# Changing a nanobody against a DUF3263 protein

The target is a DUF3263 domain-containing protein from Nocardioidaceae.

Target sequence: MTEAPHSPGSADEQPGLSENEKRLLDFERSWWSAGTGRDEAVREQLGMSAADYHRAVNDLIDKPEALAYDGVLVRRLRRQRDARRTQRSKNPRS

Starting nanobody, numbered sequentially rather than by an antibody scheme: EVQLLESGGGEVQPGGSLRLSCAASGFTFSNARLSWYRQAPGKQREWVSTIEASGTTRYAESVKGRFTISRDNAKNTLYLQMSSLRAEDTAVYYCATYELRKDSNGRPTVNFYWGQGTLVTVKP

Predicted complex (target, then binder):
Amino acid sequence: MTEAPHSPGSADEQPGLSENEKRLLDFERSWWSAGTGRDEAVREQLGMSAADYHRAVNDLIDKPEALAYDGVLVRRLRRQRDARRTQRSKNPRS
Amino acid sequence: EVQLLESGGGEVQPGGSLRLSCAASGFTFSNARLSWYRQAPGKQREWVSTIEASGTTRYAESVKGRFTISRDNAKNTLYLQMSSLRAEDTAVYYCATYELRKDSNGRPTVNFYWGQGTLVTVKP
């Protein structure tokens, strides 16, 4: 995992996301390219459990600051989450 | 304040052994998932091993069978026992953890913590 504790542009147009939150979105954008499963990549690159990662990302994508940072990714993740929520309301045990 | 301090690094011959320690404070150690990472000069940091609060352990393929991660919750200390060391194990070793927190607006967020590292050199 590349450790980049701070974004270069200090005049960044997305002042609300922390560096750790940006790291989560950047990871979500790029994990596919590692050739491993997501849970393995989460463990290896972030050191997180899958459950904590999913919780953190699901909450993060509701923030307007996340949409401003990477709107294409955030809208995609919201659609995926909404599809899961629709499936759960039809089948309460999904 | 979360603090992680690694120690136990040094020089060792190929095939030798070292035990690294990570002294931890500022969080509930027994509830934490703890990891070791390493970074060789000029290379990206790589995951080495993880131990769960439950004691379940996982290892990178490159170290399986040679390294053992363990924890001592009474001493708030994470360990990495390294054996059968090879030149490619030369790196700065870091312990790491994370916690879920609330930001200033009460929204969930994550904080990552790393120690300053301890150097392991395996002589060629």

All structures and binding effects described here are computed predictions, not experimental findings.

## Candidate 1

True or false: changing the binder's Arg33 to Pro and Asn105 to Asp would cost it some binding? True, predicted binding falls below that of the start, which remains the running best.

Arg33, in CDR1, lies against target Met48 and Ser49 and hydrogen-bonds to the Met48 backbone, while Asn105, in CDR3, has no steady contact. Proline cannot donate that bond, a possible cause, but the changes come together and the variant has no reliable pose.

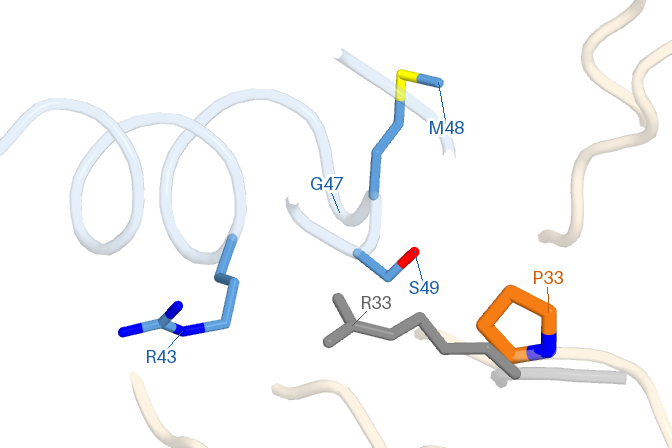
Arg33 to Pro, with the old side chain gray, the new one orange, and target Arg43, Gly47, Met48 and Ser49 blue. The close-ups each come from a single predicted structure, whose polar contacts are dashed; some don't hold up in repeat predictions, and the text doesn't count them.

## Candidate 2

Should you expect Val110 to Trp to leave binding intact, or change it? Change it, and much for the worse, according to the prediction.

In the binder's CDR3, Val110 rests against target Leu24 and Met48, and its backbone hydrogen-bonds to target Asn20. The variant cannot be placed with confidence. Tryptophan is also hydrophobic, but is probably too bulky for this spot.

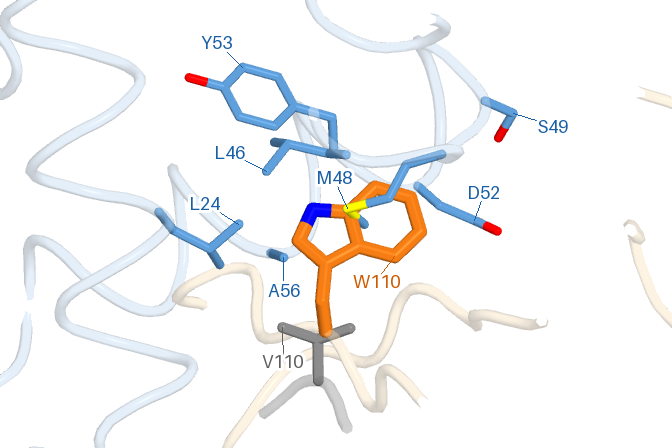
Val110 to Trp, laid onto the earlier pose, near target Leu24, Met48 and Ala56.

## Candidate 3

Is Tyr98 to Thr with Asp103 to Ser affinity-enhancing, affinity-reducing or affinity-neutral? It is predicted to be affinity-reducing.

Both positions are in CDR3. Tyr98 lies across target Gly47, Met48 and Asp52 and hydrogen-bonds to Asp52 and the Ser49 backbone, while the binder's Asp103 forms a salt bridge with target Lys63. Threonine lacks the reach and serine the charge, so either could contribute. No dependable pose emerges.

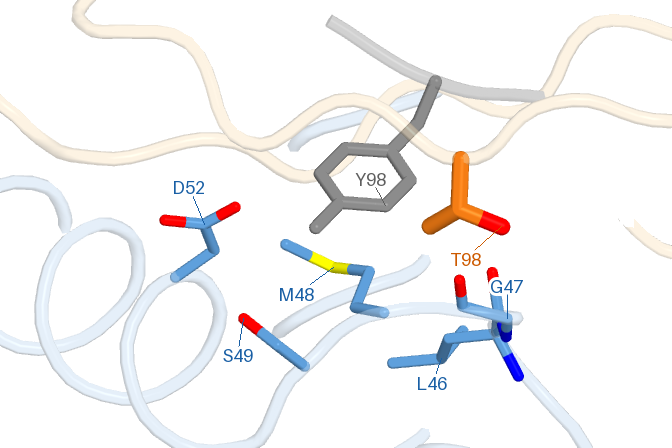
Tyr98 to Thr, laid onto the earlier pose, near target Gly47, Met48, Ser49 and Asp52.

## Candidate 4

How would you rate Asn111 to Gly as a change to binding? Very harmful, the prediction says.

The amide of Asn111, in CDR3, hydrogen-bonds to Asn20 in a target helix. Glycine removes that amide and makes the backbone more flexible. Either effect might explain why the variant finds no convincing position on the target.

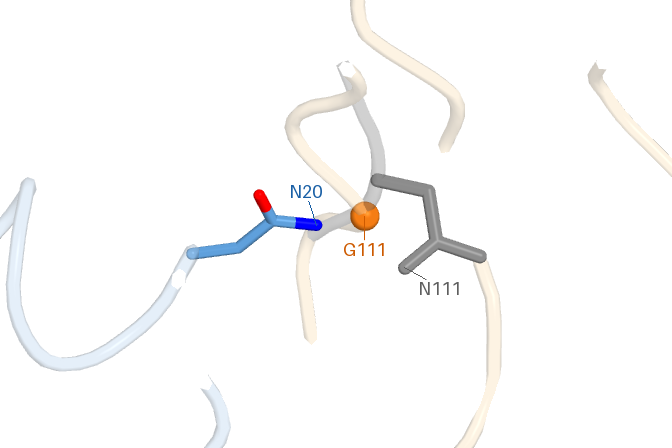
Asn111 to Gly, beside target Asn20.

## Candidate 5

Does the variant with Arg33 to Trp and Arg107 to Asp lose affinity? Yes, predicted affinity drops sharply.

Tryptophan replaces the flexible side chain that bonds to the target's Met48 backbone with a rigid ring. Arg107, in CDR3, touches the similarly charged target Lys63, so aspartate looks attractive there. Without a trustworthy pose or either change alone, the blame cannot be assigned.

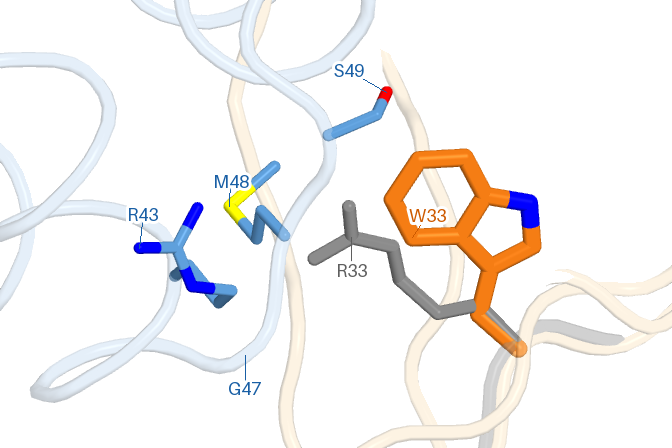
Arg33 to Trp, laid onto the earlier pose, near target Arg43, Gly47, Met48 and Ser49.

## Candidate 6

True or false: Pro108 to Tyr would cost the binder some binding? False, it gains a great deal of predicted binding and becomes the running best.

Pro108, in CDR3, touches target Asp59. Tyrosine instead lies against Arg55 on the target helix and makes a backbone hydrogen bond to Asp59. The gain plausibly comes from a broad ring suited to arginine's long side chain, plus a backbone NH that proline lacks. It comes despite the binder's Arg33 losing its bond to target Met48.

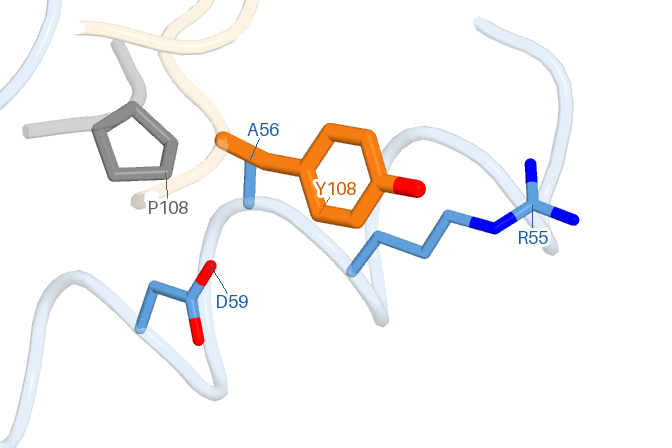
Pro108 to Tyr, beside target Arg55, Ala56 and Asp59.

## Candidate 7

Should you expect Tyr108 to Trp to leave binding intact, or change it? Predicted binding stays about intact, and the running best keeps tyrosine.

Tryptophan preserves the contact with target Arg55 and the backbone bond to Asp59, and also leans on Asp59. Elsewhere, the binder's Val110 loses its bond to target Asn20. Position 108 seems to accept either large aromatic ring.

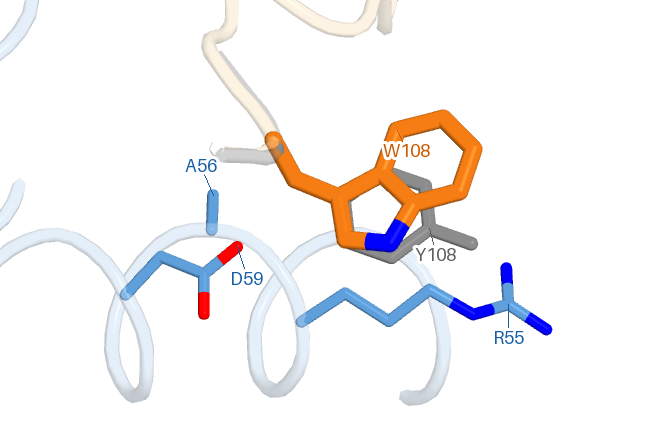
Tyr108 to Trp, beside target Arg55, Ala56 and Asp59.

## Candidate 8

Does Phe112 to Tyr count as enhancing, reducing or neutral for affinity? Strongly reducing, as modelled.

Phe112, in CDR3, nestles among target Asn20, Arg23, Leu24 and Met48. Tyrosine adds only a hydroxyl, yet the variant has no reliable pose. This partly hydrophobic site may offer the extra polar group neither room nor a partner.

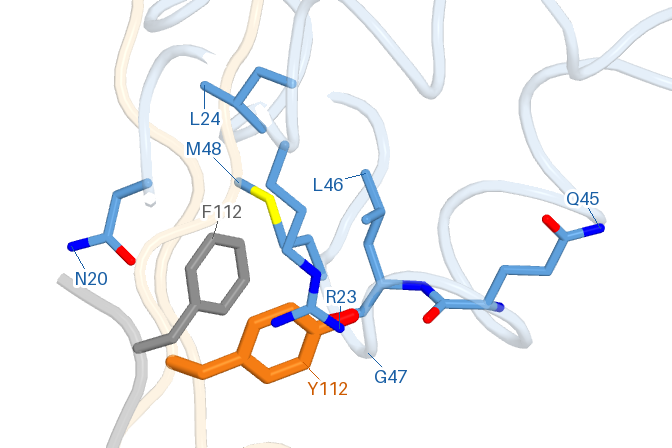
Phe112 to Tyr, laid onto the earlier pose, among target Asn20, Arg23, Leu24 and Met48.

## Candidate 9

How does Arg33 to Glu with Arg107 to Lys rate for binding? Neutral, most likely: the prediction is about the same, and neither change is kept.

In the running best, Arg33 touches target Gly47, Met48, Ser49 and the like-charged Arg43, whereas glutamate touches only Met48. Lysine at 107 keeps the contact with target Asp59 but loses Lys63. The binder's Tyr37 gains hydrogen bonds to target Arg23 and the Leu46 backbone, and a backbone bond to target Asn20 passes from Val110 to Phe112. Gains and losses may cancel.

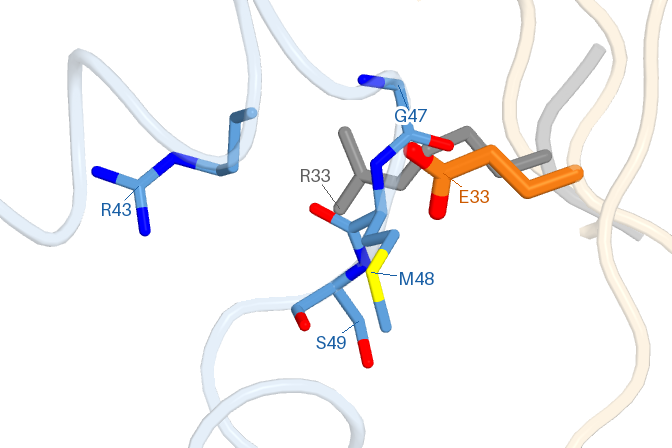
Arg33 to Glu, beside target Arg43, Gly47, Met48 and Ser49.

## Candidate 10

Does the Tyr98 to Phe variant lose affinity? Yes, the computed loss is large.

Phenylalanine keeps the ring but lacks the hydroxyl that bonds to target Asp52 and the Ser49 backbone, and the variant cannot be placed reliably. Since nothing else is changed, this suggests that ring packing alone is not enough here.

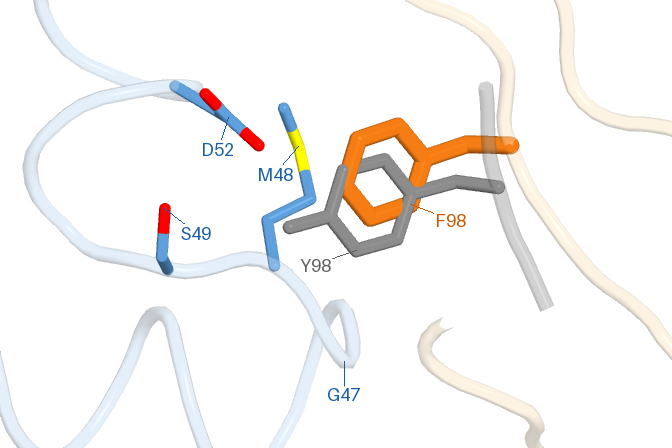
Tyr98 to Phe, beside target Gly47, Met48, Ser49 and Asp52.

## Candidate 11

True or false: Leu100 to Phe with Tyr108 to Val would cost the binder some binding? True, much of the predicted binding is lost.

At CDR3 position 100, phenylalanine touches target Asp52 just as leucine does. Valine at 108 gives up target Arg55 and the bond to Asp59, which it only grazes. The binder's Arg107 and Val110 also lose contact with target Asp59 and Met48, respectively. Removing the ring at 108 is the likelier cause, though it is not isolated.

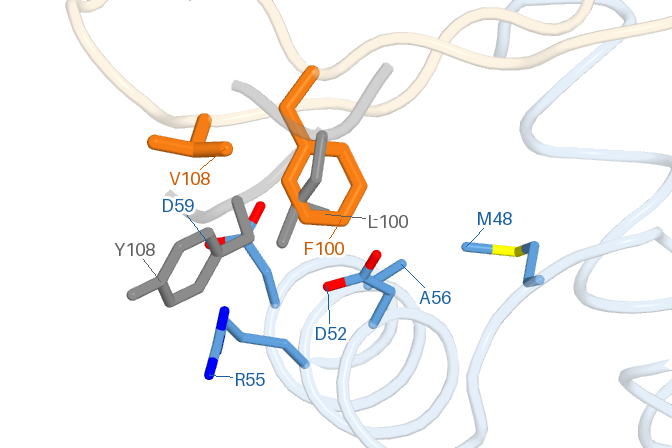
Leu100 to Phe and Tyr108 to Val, near target Asp52, Arg55 and Asp59.

## Candidate 12

Should you expect Tyr98 to Phe with Arg107 to Tyr to preserve binding, or alter it? Alter it, with a far worse prediction than the running best.

Position 98 again loses its hydroxyl, and the arginine resting on target Asp59 and Lys63 is replaced. No credible pose results. Candidate 10 shows that Phe98 suffices for such a drop, and Tyr107 does not rescue it.

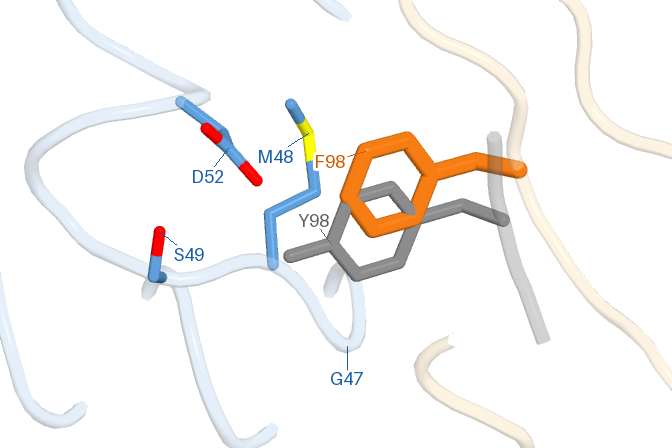
Tyr98 to Phe, with target Gly47, Met48, Ser49 and Asp52.

## Candidate 13

How would you categorise Tyr98 to Gln with Val110 to Tyr: enhancing, reducing or neutral? Reducing, with a steep fall in expected affinity.

Glutamine can hydrogen-bond but has no ring to lay across target Gly47 and Met48. Tyrosine at 110 puts bulk where valine meets target Met48, recalling the tryptophan tried there. Both may hurt, but the pose is too uncertain to tell.

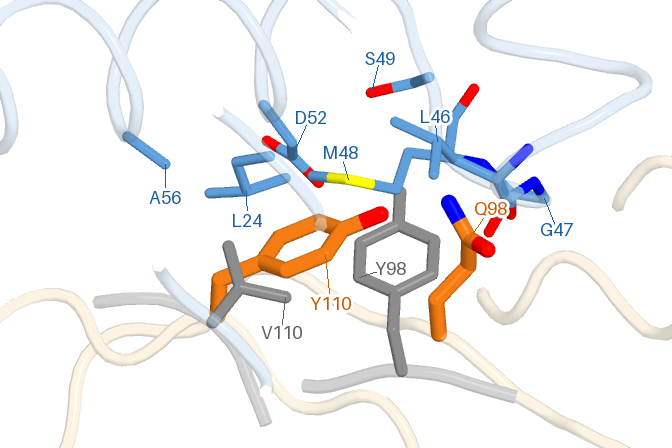
Val110 to Tyr and Tyr98 to Gln, laid onto the earlier pose, near target Leu24, Met48 and Asp52.

## Candidate 14

How would you rate Glu52 to Trp for binding? Harmful, going by the prediction.

The binder's Glu52, in CDR2, only brushes target Arg43. Tryptophan lies against that arginine, and the binder's Arg33 regains its bond to the target's Met48 backbone. These added contacts do not explain the decline. Losing a negative charge near Arg43 is one possibility.

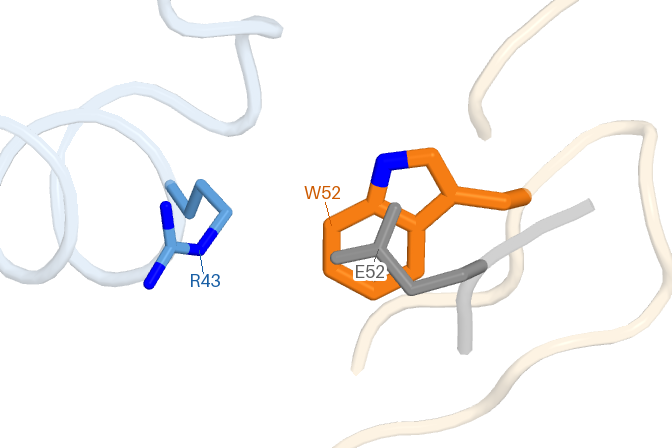
Glu52 to Trp, beside target Arg43.

## Candidate 15

Does the Tyr98 to His variant lose affinity? Yes, its modelled affinity is far lower.

Histidine still touches target Met48 and bonds to Asp52, but its bond to the target backbone goes to Gly47 instead of Ser49, and packing against Gly47 and Asp52 disappears. A smaller polar ring apparently cannot match tyrosine's combination of reach and surface.

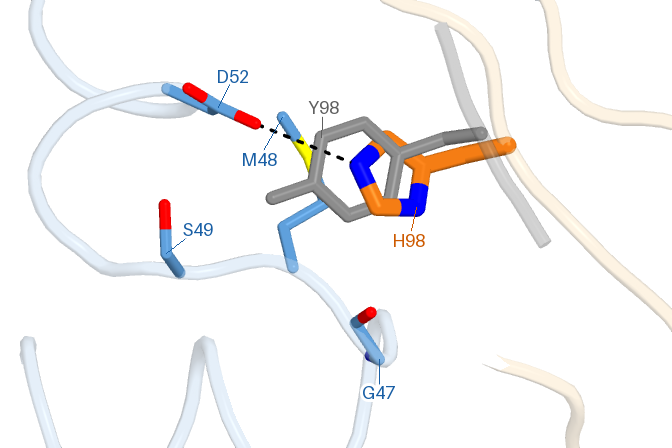
Tyr98 to His, beside target Gly47, Met48, Ser49 and Asp52.

## Candidate 16

True or false: Arg58 to Glu with Val110 to Gly would weaken binding? True, and the predicted loss is large.

Arg58, in CDR2, sits against the like-charged target Arg43, so glutamate might seem a better partner. Glycine at 110, however, removes the side chain touching target Met48 and may loosen CDR3. The variant has no dependable pose, and the two effects cannot be separated.

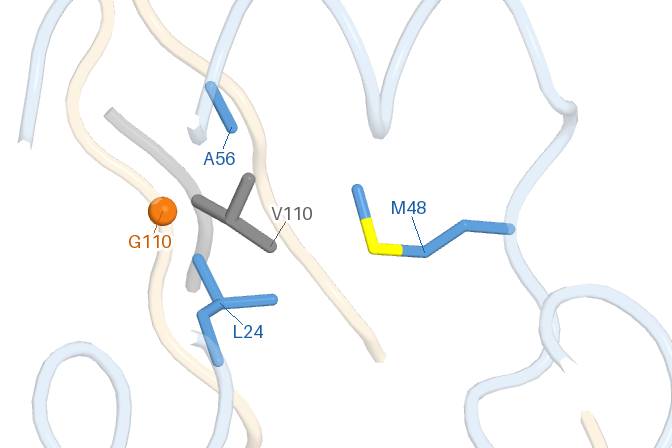
Val110 to Gly, near target Leu24, Met48 and Ala56.

## Candidate 17

Should you expect Arg33 to Gln with Arg58 to Tyr to leave binding intact, or change it? Change it for the better, in the prediction. Both join Tyr108 in the new running best.

Each arginine puts positive charge against target Arg43. Neutral Gln33 instead hydrogen-bonds to the backbone of target Gly47 and Met48 and still touches Ser49. Tyr58 lies against target Arg43, as the binder's Thr50 now does. Less repulsion and better backbone bonding probably help, but the credit belongs to the pair.

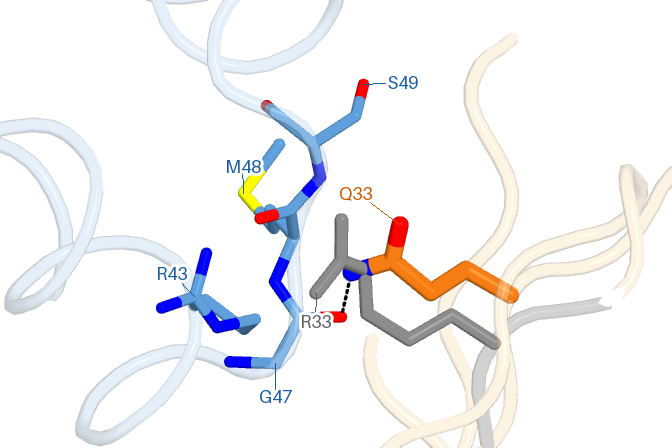
Arg33 to Gln, beside target Arg43, Gly47, Met48 and Ser49.

## Candidate 18

Is Tyr98 to Ala with Phe112 to His affinity-enhancing, affinity-reducing or affinity-neutral? It is computed to be severely affinity-reducing.

Alanine loses tyrosine's hydrogen bonds and scarcely reaches target Gly47 and Met48. Histidine keeps target Asn20 and Met48 and bonds to the Leu46 backbone, but no longer packs against Arg23, Leu24 or Leu46. The binder's Gln33 and Asn111 lose bonds to target Gly47 and Asn20, respectively, although Leu100 gains contact with target Arg55. Shrinking both aromatic residues probably undermines the packing around Met48.

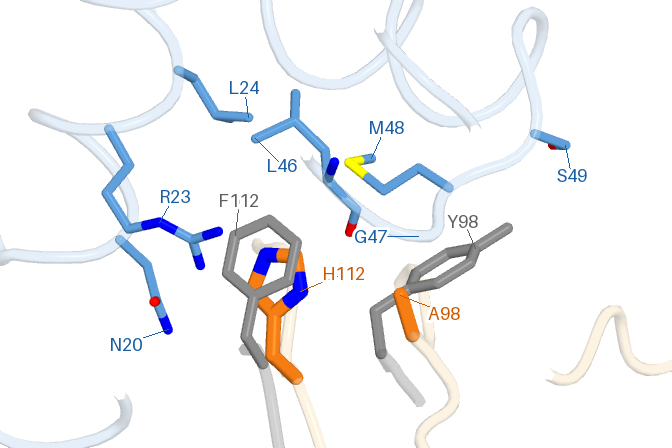
Phe112 to His and Tyr98 to Ala, near target Asn20, Leu24, Leu46 and Met48.

## Candidate 19

How does Gln33 to Thr with Ser35 to Tyr rate for binding? Very harmful in the prediction, so neither change is kept.

Ser35, in CDR1, only grazes target Gly47. Tyrosine there presses against Gly47 and takes over Gln33's bonds to the target's Gly47 and Met48 backbone, while Thr33 has no lasting contact. The binder's Val110 gains target Leu24, and its Thr50 loses target Arg43. This exchange of contacts does not readily explain so large a drop.

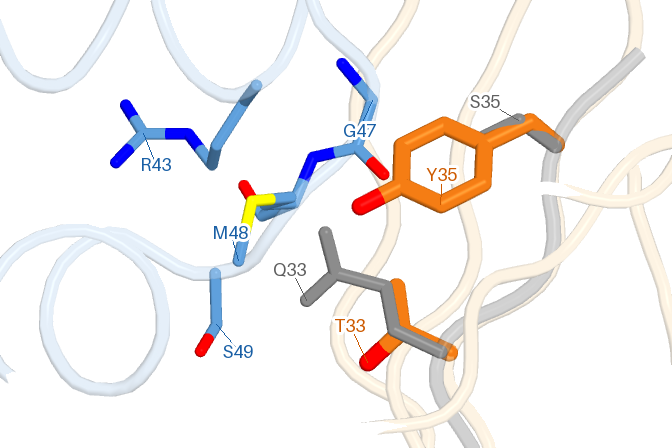
Ser35 to Tyr and Gln33 to Thr, beside target Arg43, Gly47, Met48 and Ser49.

## The best design and what this target wants

Candidate 17 is the best overall. It carries Arg33 to Gln, Arg58 to Tyr and Pro108 to Tyr, has a confidently modelled interface, and is predicted to bind far better than the start.

Final sequence: EVQLLESGGGEVQPGGSLRLSCAASGFTFSNAQLSWYRQAPGKQREWVSTIEASGTTYYAESVKGRFTISRDNAKNTLYLQMSSLRAEDTAVYYCATYELRKDSNGRYTVNFYWGQGTLVTVKP

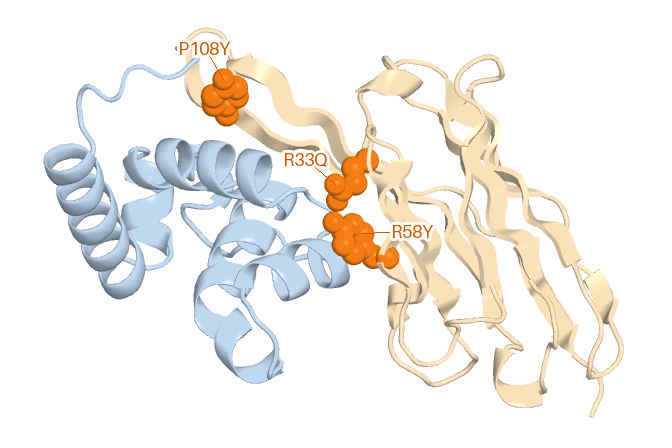
The final complex, with the target pale blue, the binder pale orange, and side chains that differ from the start as orange spheres.

The predictions favor a CDR3 that surrounds target Met48 with closely fitted side chains. Position 98 does best with tyrosine, whose ring covers the target loop while its hydroxyl reaches Ser49 and Asp52. Position 112 favors phenylalanine's nonpolar ring, 110 a compact valine, and 111 an asparagine that bonds to target Asn20. At 108, a large aromatic residue, tyrosine or tryptophan, suits the target helix at Arg55 and Asp59.

Outside CDR3, the predictions favor glutamine at 33 together with tyrosine at 58, a neutral pair that bonds to the target loop's backbone and lies against its Arg43. The binder's framework residues Tyr37 and Trp47 also meet target Glu44, though no candidate changes them.

The predictions argue against removing the hydroxyl at 98 or adding one at 112, against a bulky ring at 110 or tryptophan at 52, and against glycine at 111. They also caution against judging by new contacts alone, since a variant can gain some and still be expected to bind less well.